# Nanobody design against a Pseudomonas peptidase

Target, a Pseudomonas peptidase (possibly one domain of it): MRRIQPNQELSRKLEIIGSKLELAANDALGQAKEYQGAELIEVLKLITKLYEDVARLKVISEELKQRDCED

Starting nanobody, numbered sequentially along the chain: QVQLVESGGGLVQAGGSLRLSCAASGSLSTFPTIGWYRQAPGKQRELVAVILDGDKKAYADSVEGRSTISSDNAKNTVYLQLSSLKPEDTAVYYCNAQRLRPAGSPDDSQYWGQGTQVTVSS

Predicted complex (target, then binder):
Amino acid sequence: MRRIQPNQELSRKLEIIGSKLELAANDALGQAKEYQGAELIEVLKLITKLYEDVARLKVISEELKQRDCED
Amino acid sequence: QVQLVESGGGLVQAGGSLRLSCAASGSLSTFPTIGWYRQAPGKQRELVAVILDGDKKAYADSVEGRSTISSDNAKNTVYLQLSSLKPEDTAVYYCNAQRLRPAGSPDDSQYWGQGTQVTVSS
């Protein structure tokens, strides 16, 4: 008999990863003014993808919580 | 919470020009980073132009020399002027705004508009 539901545990881990990823994106965004030209374009492309991944992790995490609740 | 609304798209002949507008429902002064992206059918979204703190600007190679990004803080609006348009500029153009959000805030660090279609005919 399991004491911890696997989907709840994975959901919590993804929330933590998402928070750390957002902090890294925030740090990169705060330093973006140190770049220019093509390098600024590439840094901002990366930052935008990081924020999209944070949003995706939130969605996946919520789906995992709901699967355990349906059981 | 901020809503971004793009406008100024349409059908234009090659060699023509368009000015796209991105109007915000809230103060854009709280978003130091504002950019224009575009996505053509079957392609990945690409960054076209960016303006930081209403001042520093950068452009993708594909539009450098043919585009100008600018802001009007009084109107809460950012513009993208495109000239010498080519069929390969055909895409949906999106406005994006990014900021560092306060700790514990429910707000987002990044907002997208719904997009405006630009179609360049030969």
């Amino acid at each position: 008999m399991r004491r911890i539901q696997p989907n709840q545990e994975l959901s919590r881990k993804l929330e933590i990863i998402g928070s750390k990823l957002e902090l890294a994106a925030n740090d990169a965004l705060g330093q973006a003014k140190e770049y220019q030209g093509a390098e600024l374009i590439e840094v901002l492309k990366l930052i935008t993808k990081l924020y999209e991944d944070v949003a995706r992790l939130k969605v996946i995490s919520e789906e995992l919580k709901q699967r355990d609740c349906e059981d | 919470q901020v809503q971004l609304v793009e406008s100024g798209g349409g059908l234009v002949q090659a060699g023509g020009s368009l000015r796209l507008s991105c109007a915000a429902s809230g103060s854009l002064s709280t978003f130091p980073t504002i950019g224009w992206y575009r996505q053509a059918p079957g392609k990945q979204r690409e960054l076209v132009a960016v303006i930081l703190d209403g001042d520093k600007k950068a452009y993708a190679d594909s539009v450098e020399g043919r585009s100008t990004i600018s802001s009007d803080n009084a109107k809460n609006t950012v513009y993208l002027q495109l000239s010498s348009l080519k069929p390969e500029d055909t895409a949906v153009y999106y406005c994006n705004a990014q900021r560092l959000r306060p700790a514990g805030s429910p707000d987002d660090s990044q907002y997208w508009g719904q997009g405006t279609q630009v179609t360049v005919s030969s």

All structures and binding changes here were computed, and none was measured in the lab.

## The CDR loops around target L29 and K33

As for D53Y/Q98L, the binder ended up with better predicted binding than the starting design, and this variant became the baseline. In CDR2, D53 had only grazed target K33, whereas Y53 packed against it and hydrogen-bonded to the backbone of target L29. In CDR3, L98 gave up the glutamine's hydrogen bond to target T48 but lay against target L29 and Y51. Both mutations added nonpolar contact, so either could explain the gain.

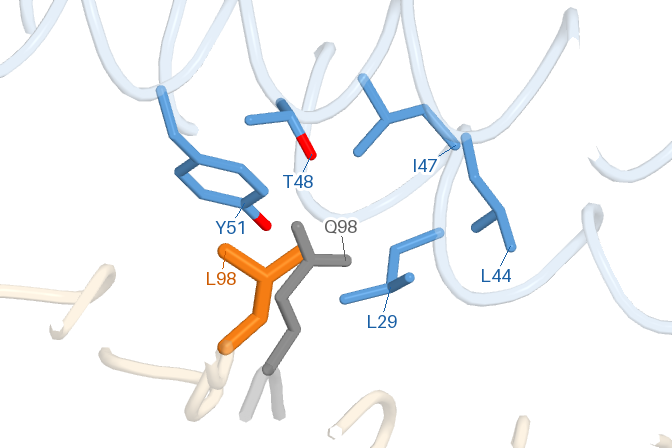
Q98L among target L29, L44, I47, T48 and Y51, with the old side chain gray, the new one orange and target residues blue. Dashes in these pictures mark polar contacts in a single prediction; the description keeps to bonds found in a majority of the models.

With P32I/T33A/K56Q, predicted affinity increased, and all three mutations were carried forward. In CDR1, I32 rested on target L29 as the proline had, and A33 remained at the edge of contact. Q56 in CDR2 kept a hydrogen bond to the backbone of target Y35 but lost the lysine's contacts with target K33 and L40. Elsewhere, binder R101 regained a salt bridge to target E22, while binder Y53 lost its contacts. These mixed changes did not clearly explain the improvement.

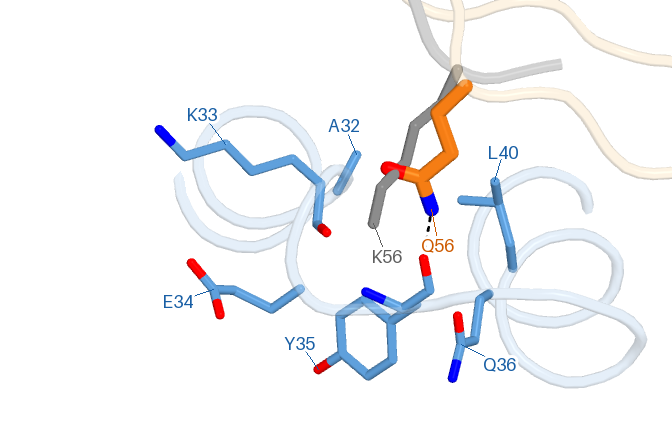
K56Q beside target A32, K33, E34, Y35, Q36 and L40.

## CDR2 and the patch around target L40

What L52P/Q56L/A58S/R101G produced was far weaker predicted binding, and the baseline was kept. The complex could not be modelled reliably, leaving only the old contacts as a guide. Binder L52 had covered target A32, K33 and L40, and binder A58 had fitted against target G37, L40 and I41. Proline and serine may suit this largely nonpolar surface poorly. The other mutations removed the side chains that had bonded to target Y35 and E22.

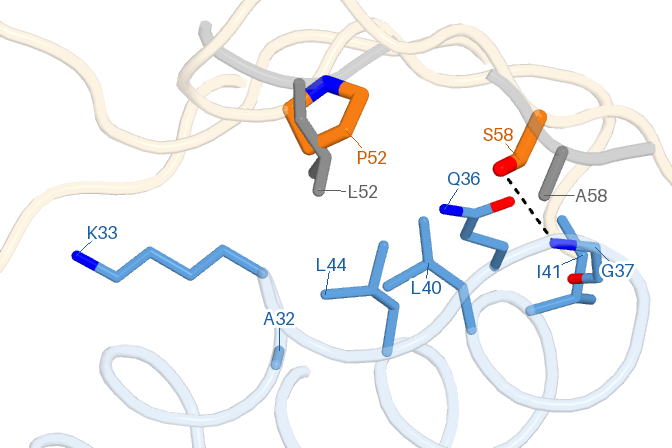
A58S and L52P near target A32, K33, Q36, G37, L40, I41 and L44.

As a result of L52F/L100F, computed affinity decreased, and neither mutation was retained. F52 kept the leucine's partners and also reached target L44, while F100 in CDR3 still lay on target N26 and L29. However, binder V50 lost its packing on target L40, and binder Q110 its packing on target T48. The rigid rings may have disturbed the fit of nearby residues.

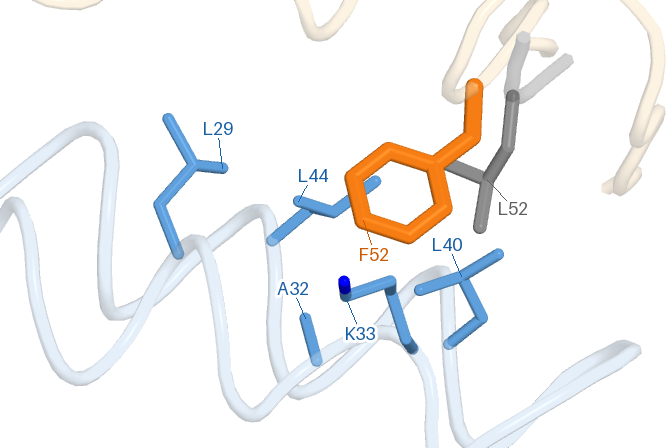
L52F with target L29, A32, K33, L40 and L44.

## CDR3 along target N26 and Y51

Relative to the baseline, R99K/S109G was predicted to bind worse, so it was dropped. Binder position 99 stayed marginal to the interface with either basic side chain. S109 had packed on target Y51, which G109 only brushed. Losing that side chain and loosening the loop may have been the cost, though new contacts elsewhere made the explanation uncertain.

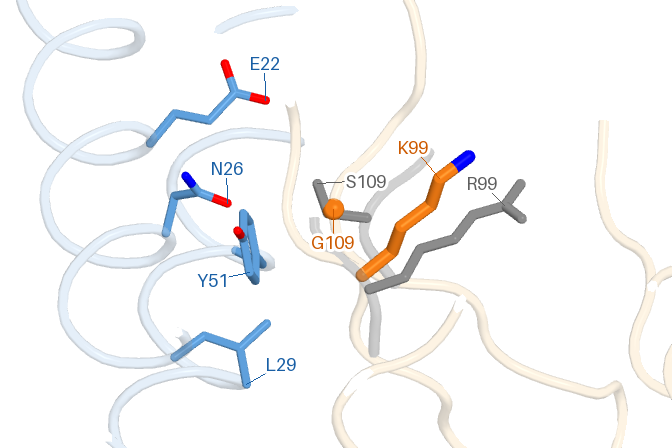
R99K and S109G near target E22, N26, L29 and Y51.

As for Y53F/G54N/L100I/Q110V, the binder was predicted to bind better, and the variant became the new baseline. F53 and N54 in CDR2 only skimmed target K33, where their predecessors had made no steady contact. I100 kept target N26 but let go of target L29. V110 stayed on target Y51 and gave up the glutamine's contacts with target T48. Meanwhile, binder A33 gained packing on target L44, binder V50 reached target I41, and framework W112 hydrogen-bonded to target E52. The benefit may have come from this reseating, which could not be traced to one mutation.

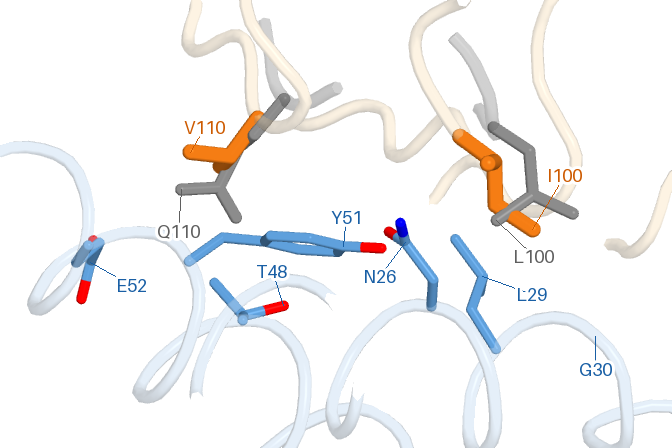
L100I and Q110V with target N26, L29, G30, T48, Y51 and E52.

## The nonpolar core at target L40, I41 and L44

With V50W/N54D, predicted affinity fell sharply, and the baseline stood. V50 in CDR2 had nestled against target L40, I41 and L44, but W50 touched only L44. Binder A33 and A58 also lost contacts, suggesting that the large ring wedged the surfaces apart. D54 remained as peripheral as the asparagine.

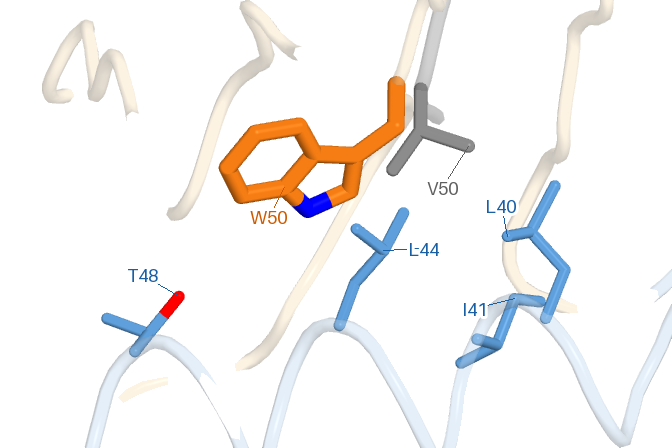
V50W against target L40, I41, L44 and T48.

What A33M/A58L/I100L produced was a large loss of predicted binding, and it was discarded. No dependable structure emerged. Binder A33 had sat against target L44, and binder A58 against target G37, L40 and I41, where longer side chains may not fit. I100L restored a leucine that earlier baselines had tolerated, making it the less likely cause.

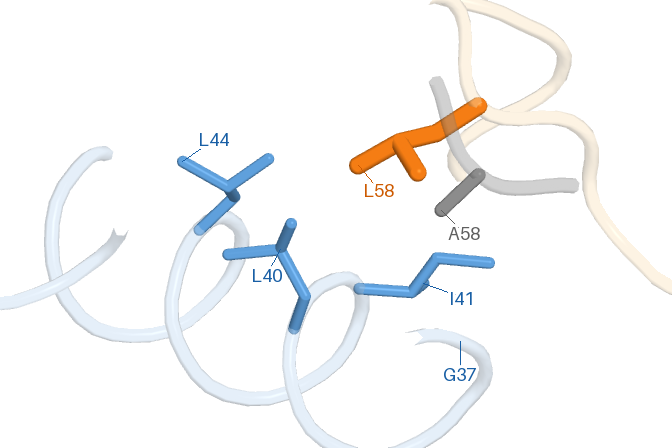
A58L facing target G37, L40, I41 and L44.

As a result of V50T/N96K, expected affinity dropped steeply, and the baseline was unchanged. The binder's placement was too uncertain to read contacts from. Threonine is about the size of valine but would bring a hydroxyl to the hydrocarbon side chains of target L40, I41 and L44. N96 in CDR3 had lain just within reach of target T48, and lysine there could have buried a charge.

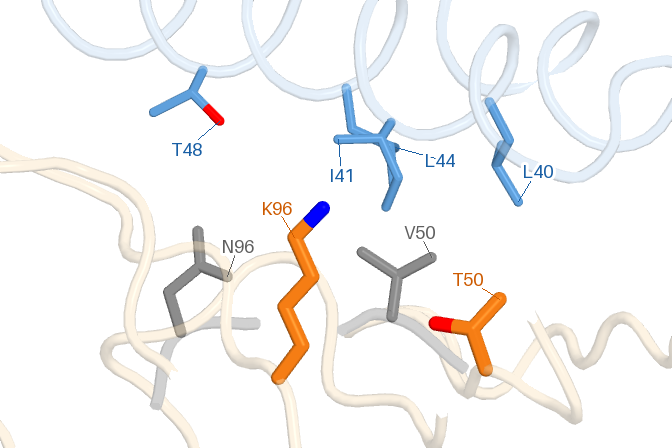
V50T and N96K near target L40, I41, L44 and T48.

Relative to the baseline, A33L/S109D was expected to bind far worse and was not kept. Again, the model gave no trustworthy arrangement. Leucine may have crowded the space that binder A33 occupied beside target L44. Aspartate replaced the serine resting on target Y51 and may have been repelled by nearby target E22.

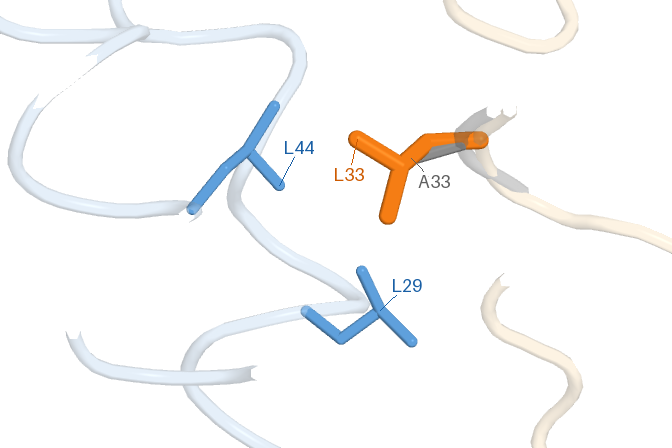
A33L beside target L29 and L44, with the variant laid onto the earlier design's pose.

As for A33D/L52F/S109A, the binder ended up with much poorer predicted binding, and the baseline remained. D33 lost the alanine's packing on target L44 and put a charge beside leucines that could not compensate for it. F52 traded target A32 for L44, while A109 still met target Y51. As in the earlier F52 variant, binder V50 came away from target L40, and here it lost target I41 too, pointing to a disturbed core.

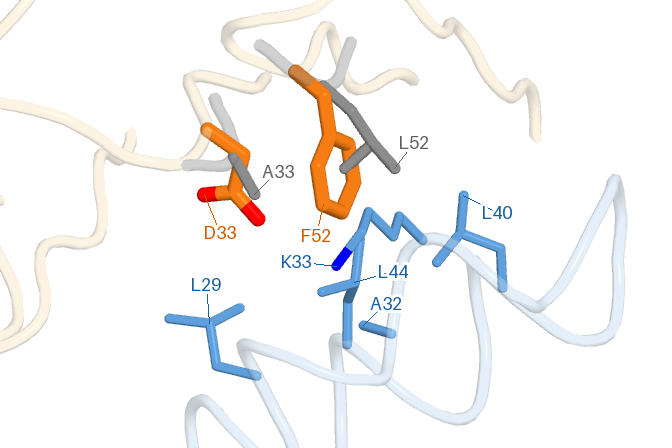
L52F and A33D among target L29, A32, K33, L40 and L44.

## The rim at target E22 and L29

With I32G/S109N, predicted affinity stayed about the same, so the baseline was not replaced. G32 lost most of the isoleucine's contact with target L29. N109 kept target Y51 and added a hydrogen bond to target E22, while binder R101 exchanged its salt bridge to E22 for a backbone hydrogen bond with target N26. Gains and losses may have cancelled.

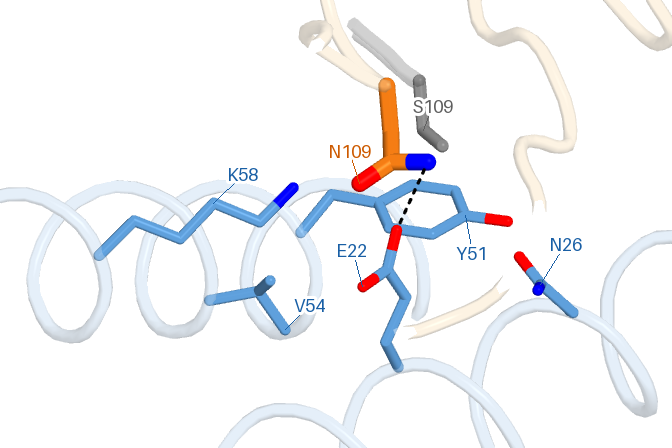
S109N with target E22, N26, Y51, V54 and K58.

## CDR2 and CDR3 across the target helices

What A33I/V50I/L52G/L98S produced was much weaker modelled binding, and it was set aside. With no reliable complex, the causes could only be inferred. The isoleucines added bulk where binder A33 and V50 already met target L44. G52 removed the side chain covering target A32, K33 and L40, and S98 put a small polar group where leucine had spanned target L29 and T48.

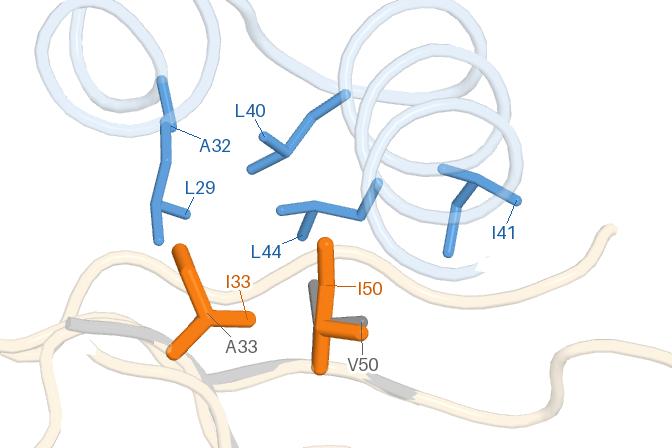
V50I and A33I near target L29, A32, L40, I41 and L44, with the variant laid onto the earlier design's pose.

As a result of N54D/Y59F/L98A/I100V, predicted affinity decreased, and the baseline was retained. D54 and F59 in CDR2 stayed peripheral, and V100 still touched target N26. The clearest change among the mutated residues was at A98, which kept target L29 but no longer reached T48. That shortening, along with binder V50 slipping off target I41, may explain the decline.

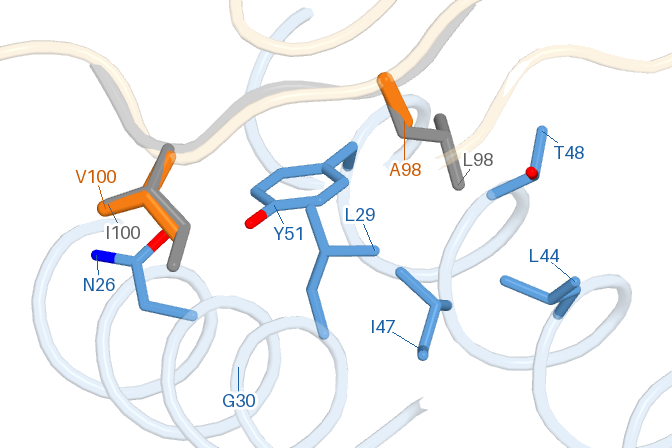
I100V and L98A with target N26, L29, G30, L44, I47, T48 and Y51.

Relative to the baseline, L52R/Y59K/I100L/S109G was predicted to bind far worse and was dropped. R52 kept only target L40 of the leucine's partners and brought a positive charge near target K33. K59 stayed marginal, L100 regained target L29, and G109 largely lost target Y51. Binder A33 and V50 also lost packing, suggesting that the core had loosened.

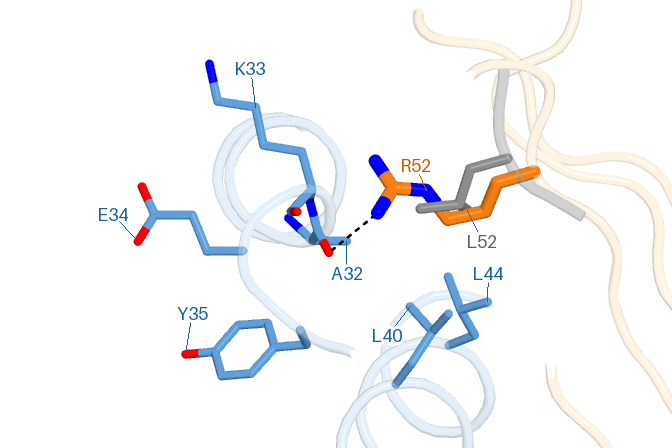
L52R near target A32, K33, E34, Y35, L40 and L44.

As for T30S/D55G/Q56K/V110Q, the binder ended up with worse predicted binding, leaving the baseline in place. Binder positions 30 and 55 made no steady contact before or after. The two reversions restored hydrogen bonds, from K56 to the backbone of target K33 and from Q110 to target T48. However, the contacts of binder A33 with target L44, binder V50 with target I41, and binder W112 with target E52 all disappeared. These had arrived with the variant containing Q110V, hinting that valine helped the binder seat itself.

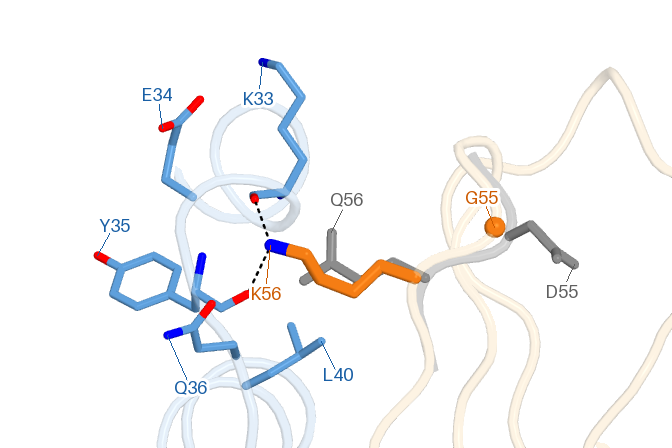
Q56K and D55G beside target K33, E34, Y35, Q36 and L40.

## The interface as a whole

The best design carried P32I/T33A/D53F/G54N/K56Q/Q98L/L100I/Q110V. It had a confidently modelled interface and was predicted to bind far better than the starting nanobody.

Final sequence: QVQLVESGGGLVQAGGSLRLSCAASGSLSTFIAIGWYRQAPGKQRELVAVILFNDQKAYADSVEGRSTISSDNAKNTVYLQLSSLKPEDTAVYYCNALRIRPAGSPDDSVYWGQGTQVTVSS

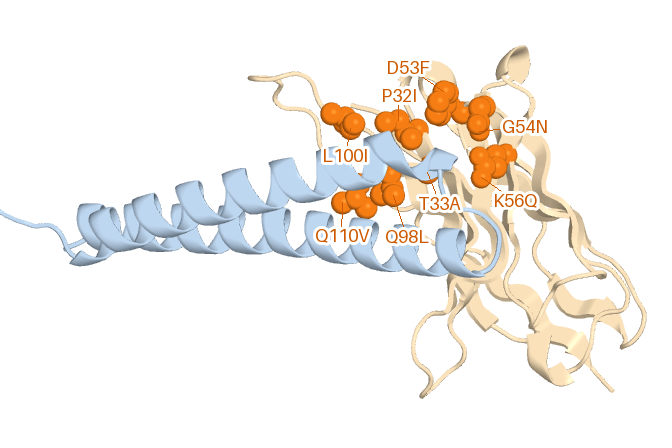
The whole final complex, with the target pale blue, the binder pale orange and side chains that differ from the start as orange spheres.

Mutations were always tested in groups, so preferences at single positions remain inferences. The predictions favored a close nonpolar fit over target L40, I41 and L44, with small side chains at binder A33 and A58, valine at 50, and leucines at 47 and 52. On the neighboring surface of target N26, L29, T48 and Y51, they favored aliphatic residues at binder L98, I100 and V110, even at the expense of hydrogen bonds to T48.

Polar contacts surrounded this packing. Binder R45 and R101 formed salt bridges with target E52 and E22, binder Y37 and W112 hydrogen-bonded to target T48 and E52, and binder Q56 bonded to the backbone of target Y35. Serine or asparagine appeared acceptable at binder position 109.

The predictions disfavored variants that put bulk at binder positions 33, 50 or 58, replaced L52, shortened L98, or brought charged or polar groups into the core. Above all, they favored keeping binder V50 and its neighbors snug against the target's nonpolar patch.